Mutational analysis of a minibinder against endoribonuclease YbeY

The target is endoribonuclease YbeY from an unclassified member of Candidatus Omnitrophota.

Target sequence: MKIDIQNLQNIEKIDKNKIIECAGHVLKAMAEDDAELSLVLVNDMYIRNLNWKYRQKNSATDVLAFPMRDSRRLSGSILGDVVISVETAKREAKKRKKDFQEEFNLYFVHGILHLLGYDDEKPRARKKMKTKEKELMESLCNSRVS

Starting minibinder (78 residues): MNIRRREVRIYNSHGDRLSIVYDYDPDTDEVEILEAEVVYNTGDGYIVERYKAGDLTEEQIRHMLPVINFQLARLKRR

Predicted structure:
């Protein structure tokens, strides 16, 4: 596994070891041990500018995924980019009275699944993705190392 | 002429997707959007909108360019 982390925010101190552990857990569980991805950590303003919210009321989002793999590219280890608003993760963790890292990991797992080709536009695909997301979050929690 | 045809796909956490096919000229850094597909969740279903270059408004182009520029920056970093 290779992960490139670009930190473009100063709202929250980021534990890179926990990020690497989360990515490693997900990629191993998905049989993608040799995959490469990048993670870009941003604030709400940055991610709002990337979100195509032309018809949506909410201008900020928590995570965006930019997959580079498709069904025709069966070779190659580069999955793409995940963009996470640390500002949103911090706010939502506080609102829900949850650990910041738990909220962050939820966004990161969601992003990684999109990079792996999961789709949530259609009801059947959306249910499949949500089921896998829940499984990964539960196994990550059960195997958590502090 | 080193025009390169590329596709950028972007997903959010709300069940929405944007796909853009564009030509990139590395000599001029110019981008030409050729087509786009927008999928967004309506709660009970989803809407798909497909655009060809002539169908895009200036506002739509302004919202799509940052997405394209993000991908270009990531490719240069690699």
């Amino acid at each position: 596994m290779k992960i490139d982390i670009q930190n473009l925010q100063n709202i929250e101190k980021i534990d890179k070891n926990k990020i690497i552990e989360c990515a490693g857990h997900v990629l191993k569980a998905m049989a993608e041990d040799d995959a490469e991805l990048s993670l870009v950590l941003v604030n709400d303003m940055y991610i709002r500018n990337l979100n195509w919210k032309y018809r949506q009321k909410n201008s900020a989002t928590d995570v965006l995924a930019f997959p580079m793999r498709d069904s025709r590219r069966l070779s190659g280890s580069i999955l793409g980019d995940v963009v996470i608003s640390v500002e949103t993760a911090k706010r939502e963790a506080k609102k829900r009275k949850k650990d910041f890292q738990e909220e962050f990991n939820l966004y990161f797992v969601h992003g990684i699944l999109h990079l792996l080709g999961y789709d949530d536009e259609k009801p059947r695909a959306r249910k499949k993705m949500k089921t896998k997301e829940k499984e990964l979050m539960e196994s990550l929690c059960n195997s958590r190392v502090s | 002429m080193n025009i390169r045809r590329r596709e950028v796909r972007i997903y959010n956490s709300h069940g929405d997707r944007l796909s853009i096919v564009y030509d990139y000229d590395p000599d001029t850094d110019e981008v030409e959007i050729l087509e786009a597909e927008v999928v967004y969740n309506t709660g009970d279903g989803y809407i798909v909108e497909r655009y060809k270059a002539g169908d895009l408004t200036e506002e739509q182009i302004r919202h799509m360019l940052p997405v394209i520029n993000f991908q270009l920056a990531r490719l240069k970093r690699r």

All structures and binding outcomes described here are computed predictions, not measurements.

The first variant, E59I, replaces a glutamate in binder helix 1 that has no stable contact with the target. The mutation is predicted to leave binding essentially as it is. The isoleucine also stays clear of the target, which probably explains the result, and the starting sequence remains the working design.

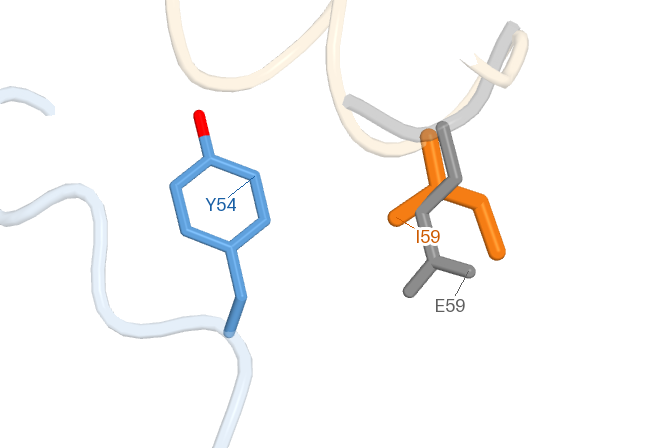
Binder mutation E59I near target Y54, with the old side chain in gray, the new one in orange and the target in blue. Only one of the repeated predictions is pictured each time, with dashes for its possible hydrogen bonds; a bond that most other predictions lack is treated as absent in the text.

In I10P/Y40W, the original I10 of binder strand 1 rests against target W52, L64 and F66, and Y40 of strand 3 against target R55. Predicted affinity stays level, and neither mutation is kept. Proline loses L64, while tryptophan spreads over target W52, Y54 and R55. A loss and a gain may cancel, but the pair does not separate them.

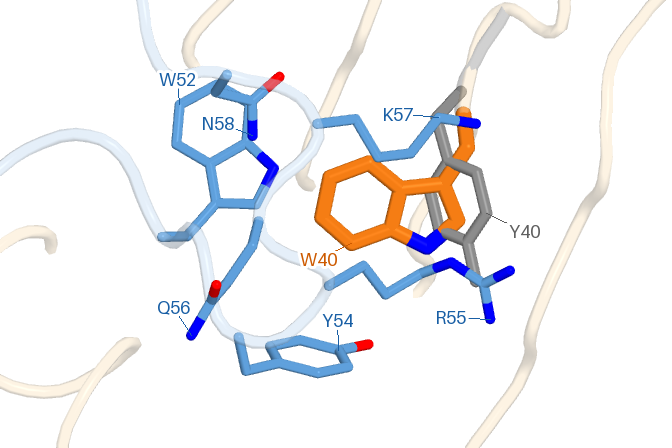
Binder mutation Y40W with target W52, Y54, R55 and their neighbors.

I10V shortens the same binder isoleucine, which meets target W52, L64 and F66. With I10V in place, the binder is predicted to outbind the working design, and the mutation is carried forward. Valine touches the same residues, so the contacts alone do not explain the gain. A smaller β-branched side chain may fit this hydrophobic patch more easily while still suiting a strand.

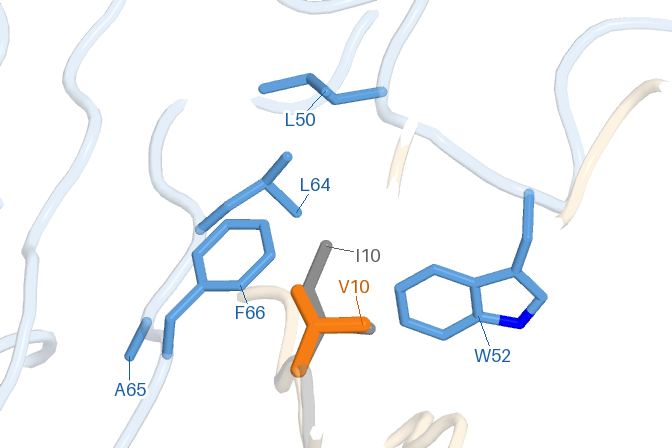
Binder mutation I10V with target L50, W52, L64, A65 and F66.

V10D/L18P alters that valine together with L18 of binder strand 2, which also lies against target W52. The pair is predicted to weaken binding greatly and is discarded. Aspartate retains only target F66, while proline still reaches W52. Burying a charge among hydrophobic residues is probably costly, and proline may disturb the sheet, so either could be responsible.

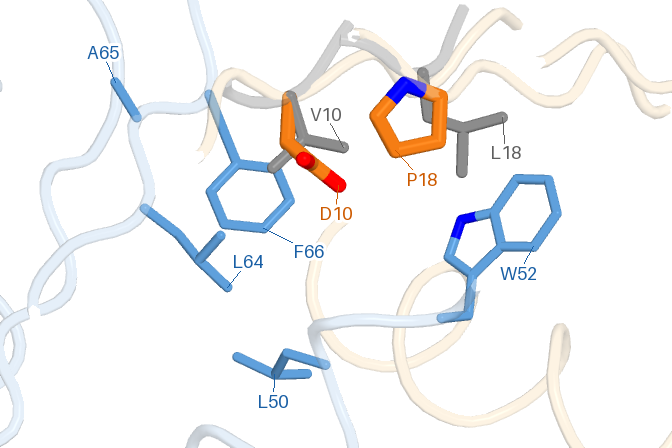
Binder mutations V10D/L18P with target L50, W52, L64, A65 and F66.

Q60M changes a glutamine in binder helix 1 that has no persistent partner on the target. Computed affinity holds level, and the working design is unchanged. Methionine now reaches target Y54, but this added contact seems to be worth little.

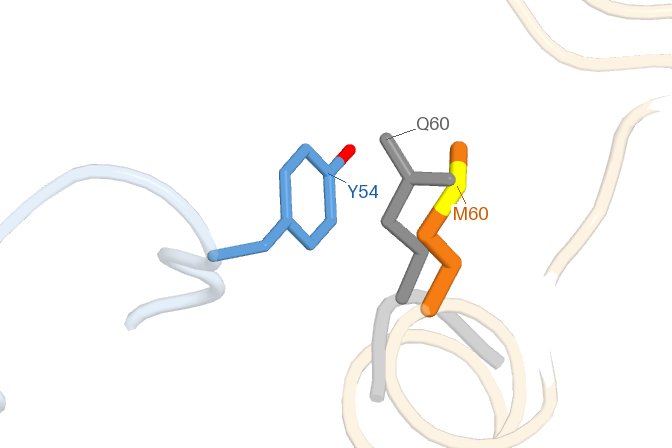
Binder mutation Q60M with target Y54.

F70W enlarges a residue of binder helix 1 that nestles among target V40, L50, F66, D81 and V83. The resulting binder is predicted to underperform the working design, so F70 stays. Tryptophan keeps those neighbors, reaches target Y46 and hydrogen-bonds to D81, but binder P66, R77 and R78 lose contacts with target N49, Q6 and S38, respectively. The larger ring may shift the helix, costing more along its length than it gains locally.

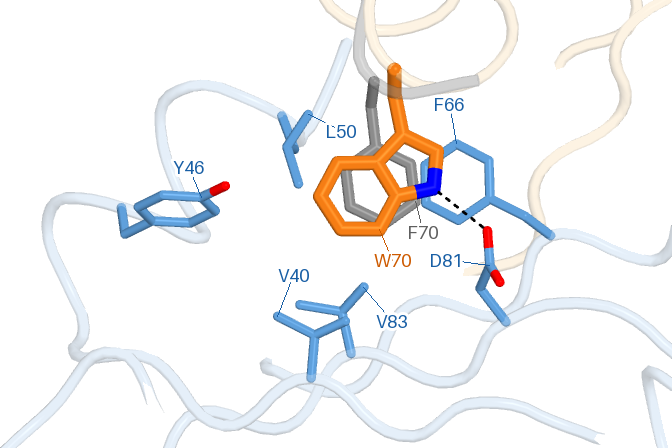
Binder mutation F70W with target V40, Y46, L50, F66, D81 and V83.

Y46F removes the hydroxyl from a tyrosine in binder strand 4 that touches target E121 and K122. Modelled binding is unaffected, and the mutation is not retained. Phenylalanine keeps K122 and loses E121, suggesting that neither the hydroxyl nor that contact matters much.

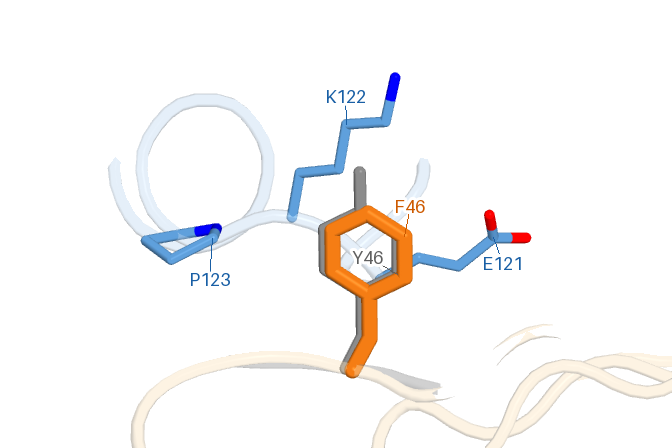
Binder mutation Y46F with target E121, K122 and P123.

V10S/N12L changes two residues of binder strand 1: V10, which contacts target W52, L64 and F66, and N12, which contacts W52. Predicted affinity falls sharply, and both mutations are dropped. Serine hydrogen-bonds to W52 and keeps F66 but loses L64, while leucine meets target W52, K53 and L64. A polar residue at position 10 plausibly covers the hydrophobic patch poorly, although N12L may share the blame.

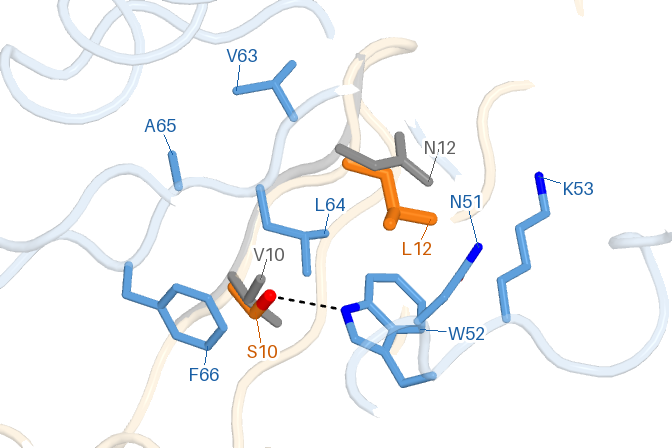
Binder mutations V10S/N12L with target W52, K53, L64, F66 and nearby residues.

In S19D/R74Q, the original S19 of binder strand 2 has no lasting target contact, whereas R74 of helix 1 forms salt bridges with target D4 and D81 and a hydrogen bond with Q6. With both mutations, the binder is expected to outbind the working design, which becomes I10V/S19D/R74Q. Glutamine gives up the salt bridges but hydrogen-bonds to target Q6, S38 and D81. Elsewhere, binder Y11 gains a hydrogen bond to target D119. The shorter amide may suit its polar surroundings better than arginine does. Binder D19 remains off the target, but it could act indirectly, so the credit belongs to the pair.

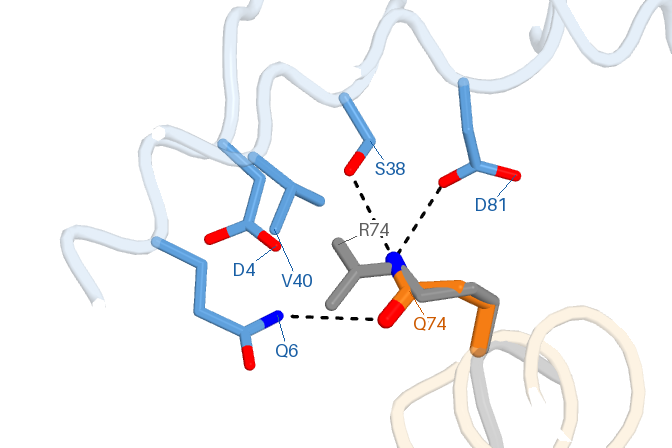
Binder mutation R74Q with target D4, Q6, S38, V40 and D81.

Y11F modifies a tyrosine in binder strand 1 that pairs with the backbone of target A65, lies against P67, H114 and D119, and hydrogen-bonds to D119. The mutation is predicted to leave binding as it is and is not adopted. Phenylalanine preserves all of these interactions except the hydrogen bond to D119, which therefore appears dispensable.

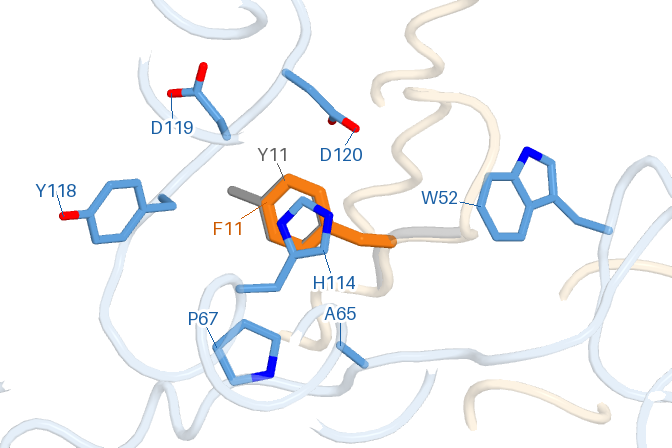
Binder mutation Y11F with target A65, P67, H114, D119 and their neighbors.

F70K/R78N replaces binder F70, seated among target V40, L50, F66, D81 and V83, and the terminal R78, which touches target I78 and forms a salt bridge with D81. Computed affinity drops steeply, and the variant is set aside. Lysine forms its own salt bridge with D81 and keeps F66 but loses V40, L50 and V83, while asparagine makes no stable contact. The new ion pair probably cannot replace the lost hydrophobic packing, though the separate cost of R78N is unknown.

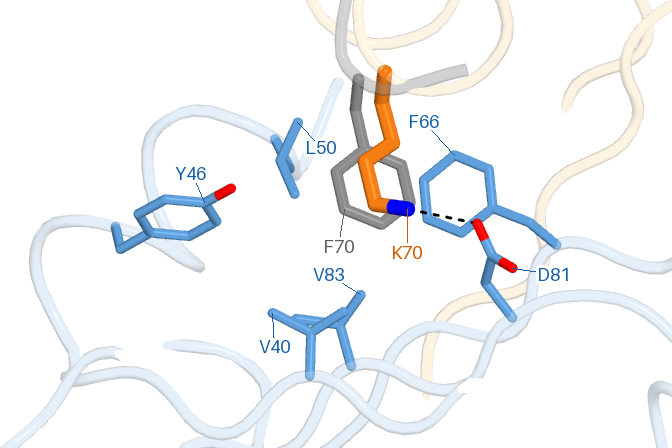
Binder mutation F70K with target V40, Y46, L50, F66, D81 and V83.

E7R/E59A removes two binder glutamates: E7 in strand 1, which only grazes target R69, and E59, which has no regular partner. The binder is predicted to match the working design, and neither mutation is kept. Neither new side chain engages the target, consistent with both positions being peripheral.

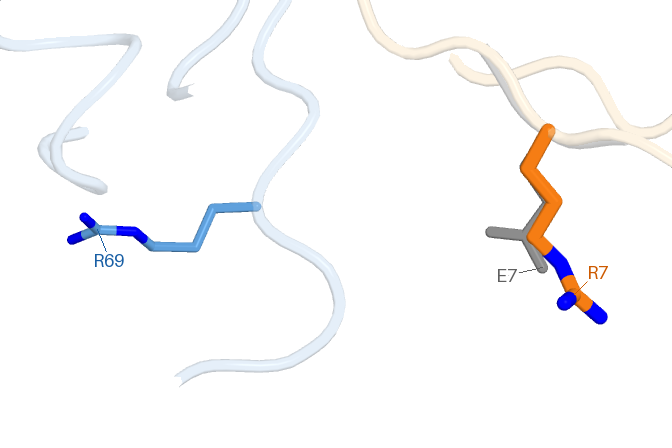
Binder mutation E7R with target R69.

L18P, now made alone, replaces the leucine of binder strand 2 that leans on target W52. It is predicted to weaken binding greatly, and L18 is retained. Proline has no sustained target contact here, and binder M64 comes against W52. Because proline lacks a backbone amide hydrogen and fits strands poorly, it may distort the sheet as well as remove packing. This mutation could thus account for the V10D/L18P result, leaving the cost of V10D unresolved.

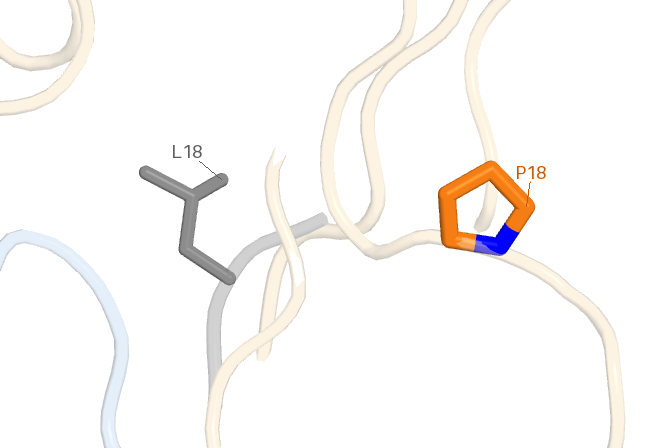
Binder mutation L18P, with the previous binder superposed on the new pose.

R9M replaces an arginine in binder strand 1 that contacts target P67 and R69, placing two positive charges close together. Predicted affinity stays level, and R9 remains. Methionine keeps P67 and loses R69, so any relief of repulsion is apparently small or offset by the lost contact.

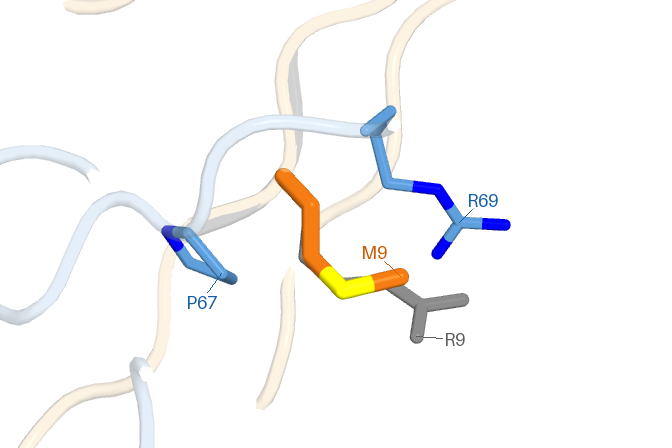
Binder mutation R9M with target P67 and R69.

In R17H/G43Q, the original R17 of binder strand 2 forms a salt bridge with target E121, and the backbone of binder loop residue G43 hydrogen-bonds to target R126. The variant is expected to bind about as well as the working design and is not carried forward. Histidine hydrogen-bonds to E121, while glutamine loses the link to R126. These polar interactions seem to tolerate change.

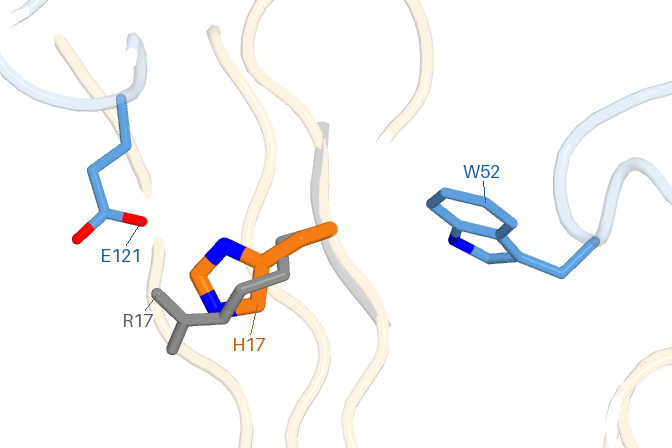
Binder mutation R17H with target W52 and E121.

Q74W replaces the binder glutamine that hydrogen-bonds to target Q6, S38 and D81. The mutation is predicted to weaken binding severely and is rejected. Tryptophan still bonds to D81 and now lies against target M68 and I78, but the bonds to Q6 and S38 disappear. Binder P66, R77 and R78 also lose their packing against target N49, Q6 and I78, respectively. As with F70W, a bulky ring may be unseating the helix.

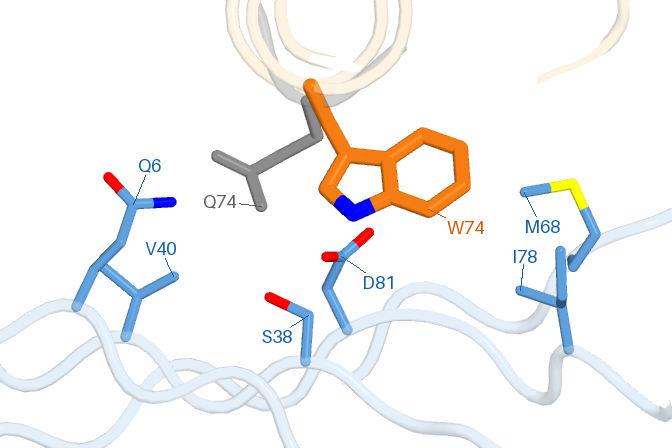
Binder mutation Q74W with target Q6, S38, V40, M68, I78 and D81.

The best design overall is I10V/S19D/R74Q. It is predicted to bind better than the starting design, and its interface is modelled with confidence.

Final sequence: MNIRRREVRVYNSHGDRLDIVYDYDPDTDEVEILEAEVVYNTGDGYIVERYKAGDLTEEQIRHMLPVINFQLAQLKRR

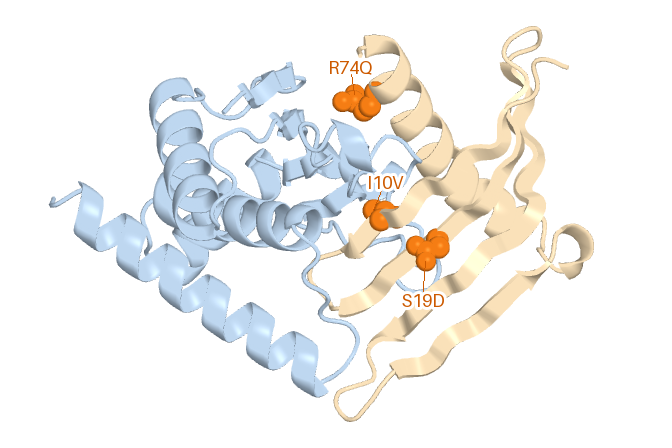
The final complex, with the target in pale blue, the binder in pale orange and the side chains of I10V/S19D/R74Q as orange spheres.

Taken together, the predictions favor a binder that covers the hydrophobic surface of YbeY with closely fitting side chains. On the binder's sheet, position 10 does best with a compact nonpolar residue, valine among those tried, against target W52, L64 and F66. Leucine at position 18 adds packing on W52, and position 11, which pairs with the backbone of target A65, accepts either tyrosine or phenylalanine. On the binder's helix, phenylalanine is favored at position 70, in the pocket lined by target V40, L50, F66 and V83. Position 74 favors a polar residue able to bond with target Q6, S38 and D81, and glutamine, introduced together with S19D, fares best.

The predictions disfavor tryptophan at binder positions 70 and 74 and proline at 18. Polar or charged residues at 10 and 70 also look unfavorable, although these appear only in paired mutations. The substitutions tried at binder positions 7, 9, 17, 43, 46, 59 and 60 make little predicted difference. A good fit at the central positions appears to matter more to this target than extra contacts around them.